# Mutating a nanobody against a pentapeptide repeat protein

The starting design is a nanobody that sits mainly on loops near the C-terminal end of its target, a pentapeptide repeat protein from Streptosporangiaceae (possibly one domain of it). All structures and binding outcomes here are computed predictions, with no measurements behind them.

Target sequence: MSKSRYRTSGPDRKEDLAAISGRAEITNARVHKFFVAVAFDRQNLASVTGNELFFRRCSFIESDLRLATLDGCSFIRCDFEGVNLRGASLRHAGFAGCSFRDADLRDADLTGVRITFAGSRNDPNRKASSLLGAMLDRAVLTDAEIEAEAWPMP

Starting nanobody: QVQLVESGGGLVQAGGSLRLSCAASGFTFRIFLMGWYRQAPGKQRELVAAIILGGSTSYADFVEGRFTISRGNAKNTVYLQMNSLSVEDTAVYYCATADLDRGGRLMAYWGQGTQVTVSS

This is the structural model for those sequences.
Amino acid sequence: MSKSRYRTSGPDRKEDLAAISGRAEITNARVHKFFVAVAFDRQNLASVTGNELFFRRCSFIESDLRLATLDGCSFIRCDFEGVNLRGASLRHAGFAGCSFRDADLRDADLTGVRITFAGSRNDPNRKASSLLGAMLDRAVLTDAEIEAEAWPMP
Amino acid sequence: QVQLVESGGGLVQAGGSLRLSCAASGFTFRIFLMGWYRQAPGKQRELVAAIILGGSTSYADFVEGRFTISRGNAKNTVYLQMNSLSVEDTAVYYCATADLDRGGRLMAYWGQGTQVTVSS
Repeated sequence: MSKSRYRTSGPDRKEDLAAISGRAEITNARVHKFFVAVAFDRQNLASVTGNELFFRRCSFIESDLRLATLDGCSFIRCDFEGVNLRGASLRHAGFAGCSFRDADLRDADLTGVRITFAGSRNDPNRKASSLLGAMLDRAVLTDAEIEAEAWPMP
Repeated sequence: QVQLVESGGGLVQAGGSLRLSCAASGFTFRIFLMGWYRQAPGKQRELVAAIILGGSTSYADFVEGRFTISRGNAKNTVYLQMNSLSVEDTAVYYCATADLDRGGRLMAYWGQGTQVTVSS
């Protein structure tokens, strides 16, 4: 299912990320804690609960977030490629400029979620979200606001 | 498998109007998006207008209020009313849908396209 795991040795966004043990950090975070440039890749984060947390430029590539509760969390320019979010609760969460490429969102509760661009119309670094290849069977999308550019295009 | 059939294209004078139609047939589970894309010669395919899950609509900036997307009675049909056309609107217009395949993955399905040509 992975589309690409290619990495360069030169500087890029992923090489700048601080790696931490995500389960403890997310579970113990006080409400509205802000994570910037943190890597939560390939971690077992099943069933973690995040209390309206903020994530900017964070990565969750291929992490296990099954049955996590991340209601009301905000994610800006985050990478969820290949993530397992099956059965997770993401009610009223915000995702701006986030990739869900090949993510597993089956059975997820996406009630009231917003999936949008990061950046204003004039921002040269404006970034659309992407749902390309995501699994959405039985996902709940009541009141979801998902911008058209997030849906797959050839 | 899903099949999308466009109609309504053709030649029109600048300032004129056209109405495009698209009907989906075949296998569909849950339509997340249905809409119109266009591709001019030498350019990449770009979104024109879409109806998104929940009924809301989205329009590309270049539309500037000139086009209106709407749904037909069968819910697997969409229309694009195009007014105030200019030569820059000349392109092949494609109907598209985002739907799940049998494995539950979100896939794009495309029509064959209908040519719209705007003469000055």

Numbering runs sequentially along each chain and follows no antibody scheme.

The nanobody's F32, L33, I52, A98 and L106 surround target W151, while its framework residues Y37 and W110 cover the target's tail, M153 and P154. In CDR3, G104 and L106 form backbone hydrogen bonds with the target, and R105 makes a salt bridge to target D102.

## Trial 1: R105->I/M107->W

Besides its salt bridge, binder R105 hydrogen-bonds to the backbone of target G133 and rests against M135. Binder M107 only grazes target P152. The binder with both mutations should bind less avidly than the working design, here the starting nanobody.

The variant cannot be placed reliably. Losing the arginine's polar contacts is a plausible cause, though the bulky tryptophan may contribute.

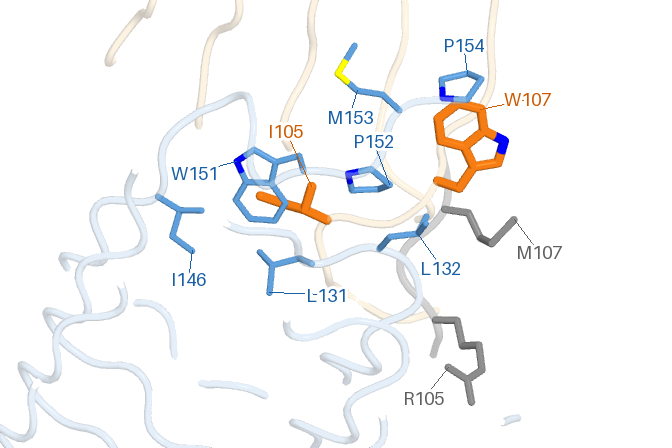
R105->I/M107->W overlaid on the earlier pose near target L132, W151 and P152, with old side chains gray, new ones orange and target residues blue. Here and below, any dashes link polar atoms that lie close in one sampled model; the text goes by what most predictions agree on, which may be fewer bonds.

## Trial 2: A98->W/R105->T

In CDR3, A98 lies against target W151 and P152, and R105 pairs with target D102. Carrying these mutations, the binder is predicted to be impaired in binding.

No dependable pose emerges. Tryptophan may overfill the alanine's space, and threonine cannot form the salt bridge, so either could be responsible.

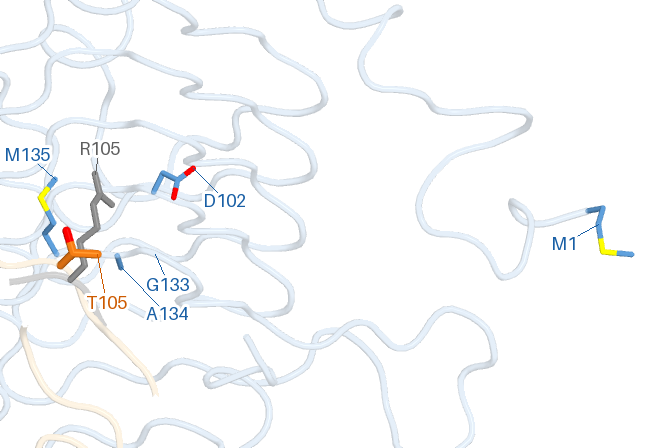
R105->T beside target D102, G133 and M135.

## Trial 3: I52->E/D99->A

Here the mutations replace CDR2's I52, which contacts target A148 and W151, and CDR3's D99, which has no lasting target contact. Predicted binding is diminished.

The new contacts are uncertain. A charge against a nonpolar patch is probably costly, but the effect of D99->A cannot be separated out.

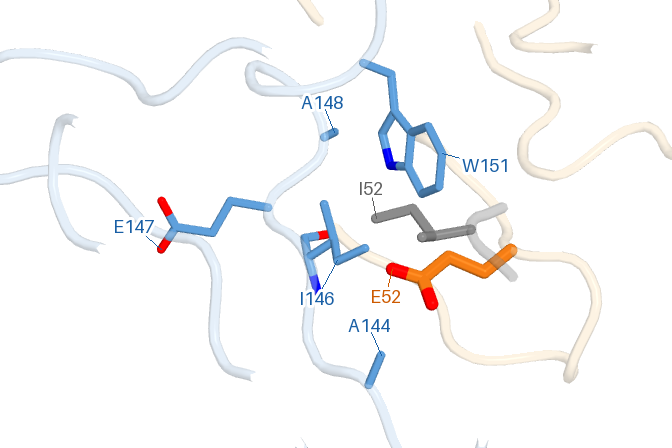
I52->E near target E147, A148 and W151.

## Trial 4: L106->M/A108->Y

Binder L106 nestles among target L131, L136, W151 and P152, its backbone bonded to that of A134. Binder A108 meets target P154. With both mutations, the nanobody should bind less avidly than the working design.

Its placement is unresolved. Flexible methionine may fit the pocket less well, or tyrosine may crowd the target's tail.

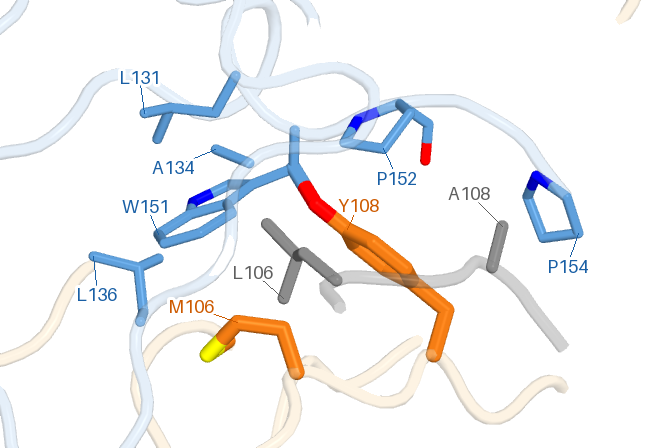
L106->M/A108->Y with target L136, W151, P152 and P154.

## Trial 5: S58->W

S58 in CDR2 just brushes target A148. Carrying tryptophan there, the binder is essentially unchanged in predicted binding, and the mutation is not kept.

The ring settles against A148, and binder L106 gains a backbone hydrogen bond to target G133. The added contacts bring no clear benefit, perhaps because the ring stays largely exposed.

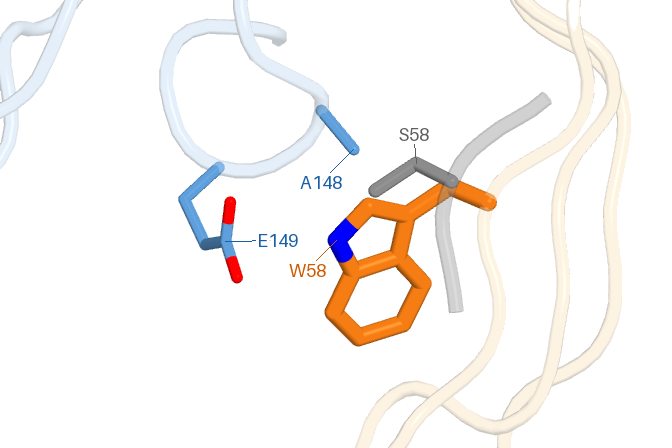
S58->W beside target A148 and E149.

## Trial 6: L33->W

This trial enlarges CDR1's L33, which touches target A148 and W151. Modelled binding is diminished.

No trustworthy pose is found. The likely explanation is that an indole ring is too large for the space beside W151.

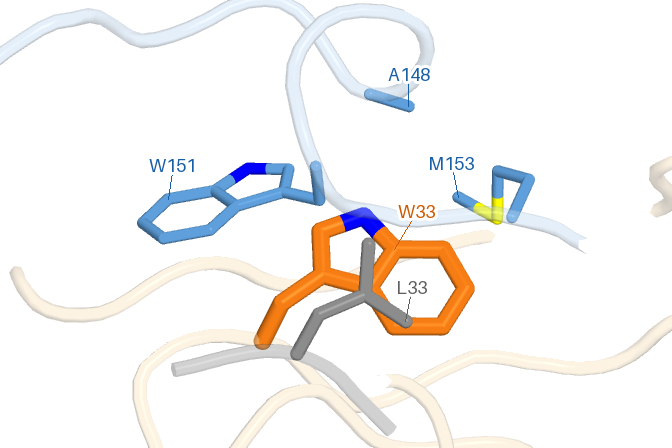
L33->W near target A148, W151 and M153.

## Trial 7: I52->F/L106->G

Binder I52 leans on target A148 and W151, while binder L106 fills the pocket lined by L131, L136, W151 and P152. The double mutant should bind less avidly than the working design.

Its contacts cannot be assigned. Glycine would leave the pocket empty, although phenylalanine might also fit poorly.

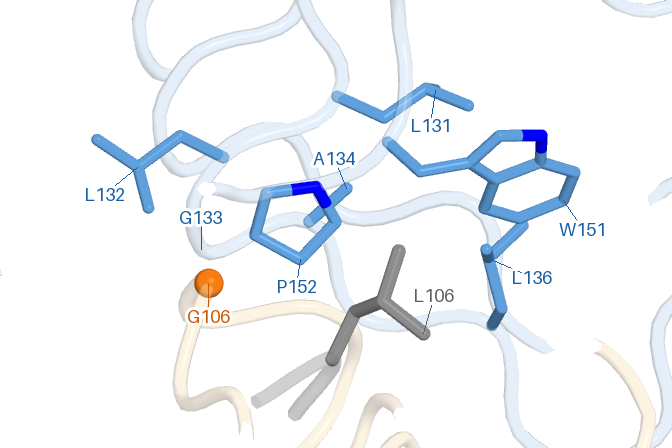
L106->G from the double mutant, overlaid on the earlier pose near target L131, L136 and W151.

## Trial 8: L106->G

Now the same pocket-filling leucine is mutated alone. Carrying glycine, the binder is predicted to be impaired relative to the working design.

Again there is no reliable pose. This mutation is enough to hurt without I52->F, probably by removing buried hydrophobic surface and loosening a hydrogen-bonded stretch of backbone.

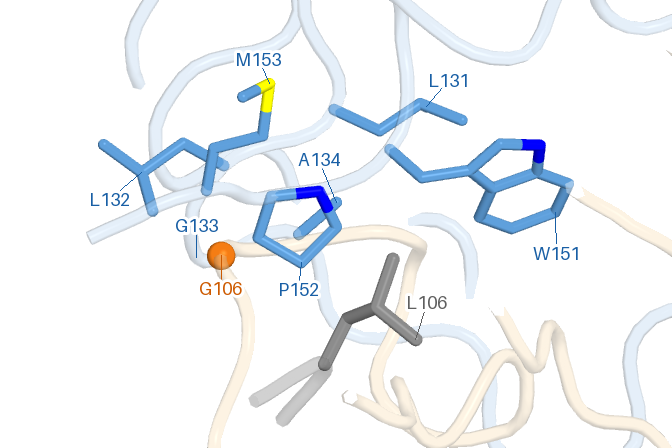
L106->G overlaid on the earlier pose near target L131, A134, W151 and P152.

## Trial 9: L106->I

Here the leucine in that pocket gives way to its isomer. Computed binding is about the same, and the working design keeps leucine.

Isoleucine retains the backbone bond to target A134 and touches A134, L136, W151 and P152. Elsewhere, binder I52 loses target W151, and binder L100 loses target L136. The pocket seems to tolerate different branching when size and hydrophobicity are preserved.

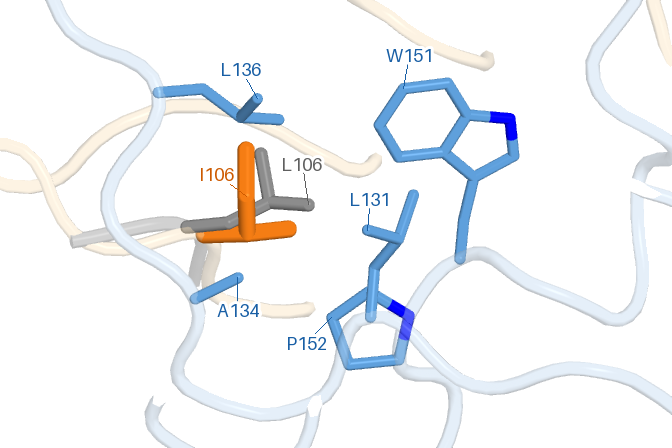
L106->I among target L131, A134, L136, W151 and P152.

## Trial 10: A108->G

A108, late in CDR3, sits against target P154. The binder with glycine should bind more avidly, and it becomes the working design.

G108 only skims target P152, while binder L106 gains a backbone bond to G133. Binder R30 loses its hydrogen bond to target A139, and binder L100 and G104 lose their hold on target L136. The contacts alone do not explain the gain, but dropping the methyl group may let CDR3 settle more comfortably.

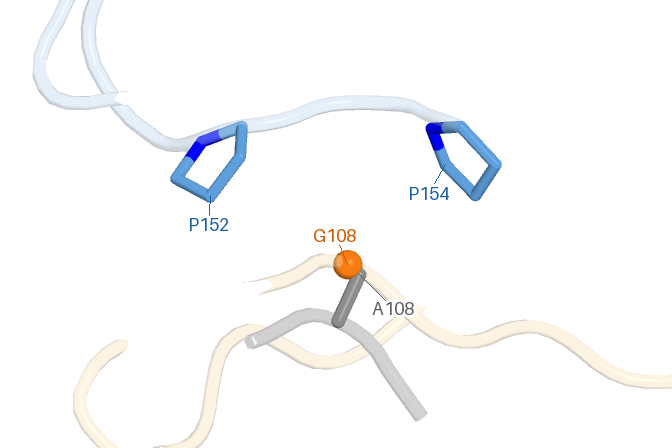
A108->G beside target P152 and P154.

## Trial 11: L33->V

Binder L33, in contact with target A148 and W151, is shortened. Carrying valine, the binder is improved in predicted binding, so this mutation joins A108->G in the working design.

V33 keeps both partners and adds target M153. Binder F29 now meets target L141, while binder I52 loses W151. Together with the tryptophan result, this suggests a tight spot where a compact side chain allows better seating.

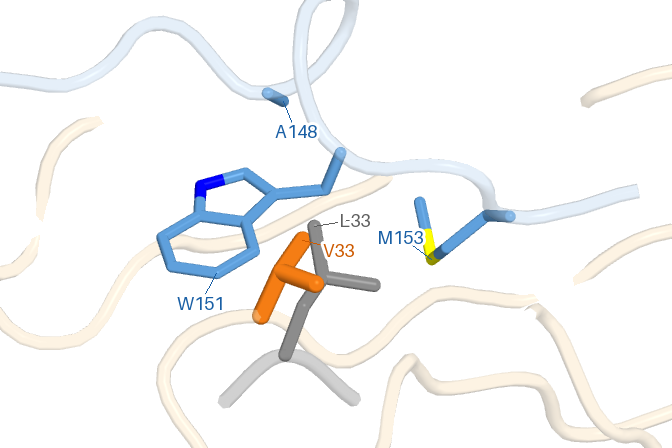
L33->V with target A148, W151 and M153.

## Trial 12: D99->T

This trial examines CDR3's D99, which makes no persistent contact with the target. Predicted binding is diminished by the mutation.

Threonine makes none either. Binder I52 regains target W151, but binder F29 and V33 lose target L141 and A148, respectively. The aspartate may help shape the loop, which would also fit the earlier variant containing D99->A.

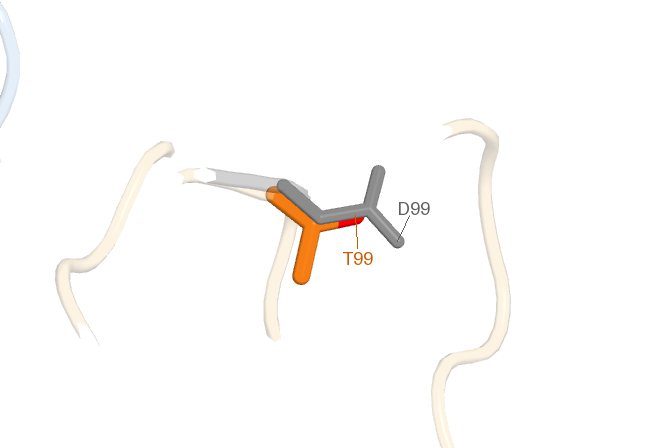
D99->T, with no target residue close enough to draw.

## Trial 13: L53->N

CDR2's L53 touches target L141 in the starting complex but has no stable partner in the working design. The binder with asparagine should bind less avidly.

N53 also stays clear of the target. Binder W110 gains contact with target M153, but binder F29 and V33 again lose L141 and A148. The effect looks indirect, perhaps a shift in neighboring CDR1.

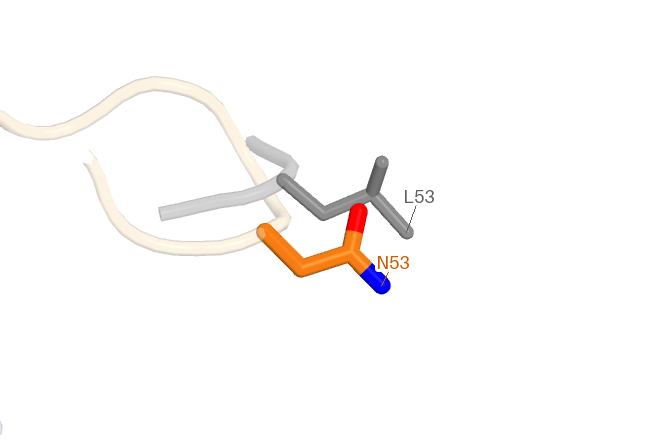
L53->N, with the old binder overlaid on the new pose and no target residue close enough to draw.

## Trial 14: L100->A/G103->S

In CDR3, L100 lightly brushes target A134, L136 and D137, and G103 has no consistent contact. Carrying both mutations, the binder is predicted to be improved, and both enter the working design.

A100 has no regular partner, and S103 grazes target M135. Binder F29 loses target L141, and binder L106 loses target L131. These contacts do not account for the gain. A more favorable loop shape is possible, but neither mutation can be credited alone.

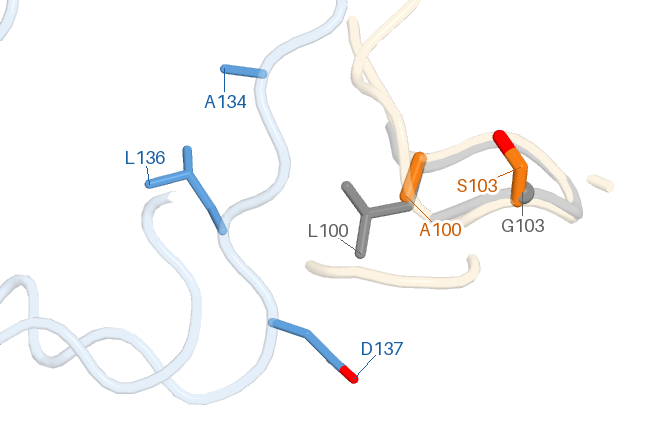
L100->A/G103->S near target A134, L136 and D137.

## Trial 15: L106->A

Here alanine replaces binder L106, which contacts target L136, W151 and P152 and shares backbone bonds with G133 and A134. Predicted binding is greatly diminished, so leucine stays.

The variant has no convincing placement. As with glycine, the likely problem is an unfilled hydrophobic pocket.

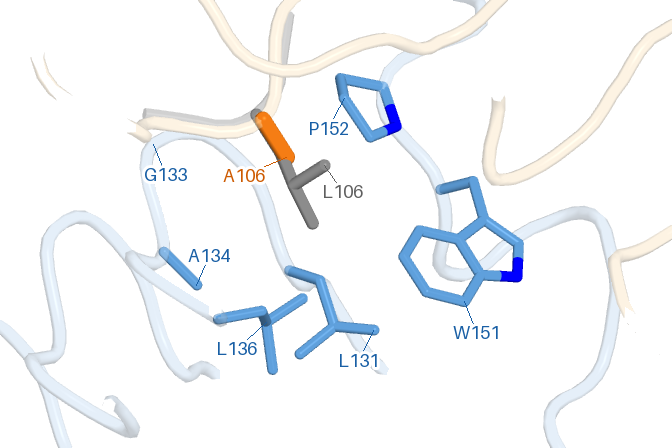
L106->A among target G133, A134, L136, W151 and P152.

## The design with L33->V/L100->A/G103->S/A108->G

The best design overall carries these four mutations. It is predicted to bind far better than the start, with moderate confidence in the modelled interface.

Final sequence: QVQLVESGGGLVQAGGSLRLSCAASGFTFRIFVMGWYRQAPGKQRELVAAIILGGSTSYADFVEGRFTISRGNAKNTVYLQMNSLSVEDTAVYYCATADADRSGRLMGYWGQGTQVTVSS

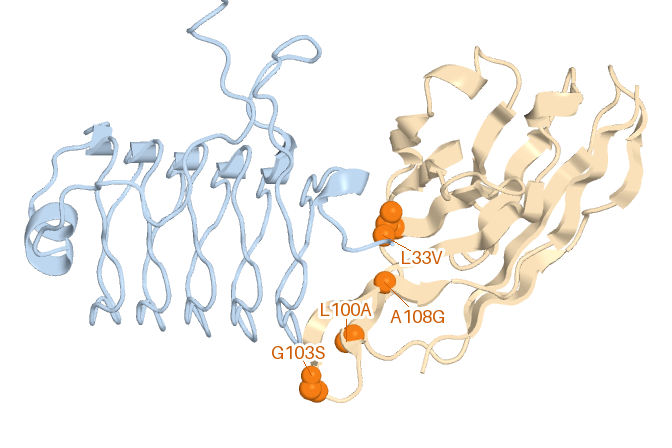
The whole final complex, with the target pale blue, the binder pale orange and the mutated side chains as orange spheres.

## What this target wants from a binder

The predictions favor a close-fitting hydrophobic collar around target W151, built from binder F32, V33, A98 and L106, with I52 on nearby target A148. Position 106 suits leucine or isoleucine, and position 33 does best with compact valine.

Polar contacts surround this core in the final model. Binder L106 bonds to the backbone of target G133 and A134, G108 to that of P152, and Y37 to that of P154, which binder W110 also covers. Binder S58 hydrogen-bonds to target E149. The salt bridge from R105 to target D102 looks worth keeping, although R105 is never mutated alone.

The predictions argue against shrinking position 106, putting tryptophan at 33, or treating D99 and L53 as free to change because they lack direct contacts. On this surface, they favor trimming selected side chains over adding large aromatics, provided the pocket at binder position 106 stays filled.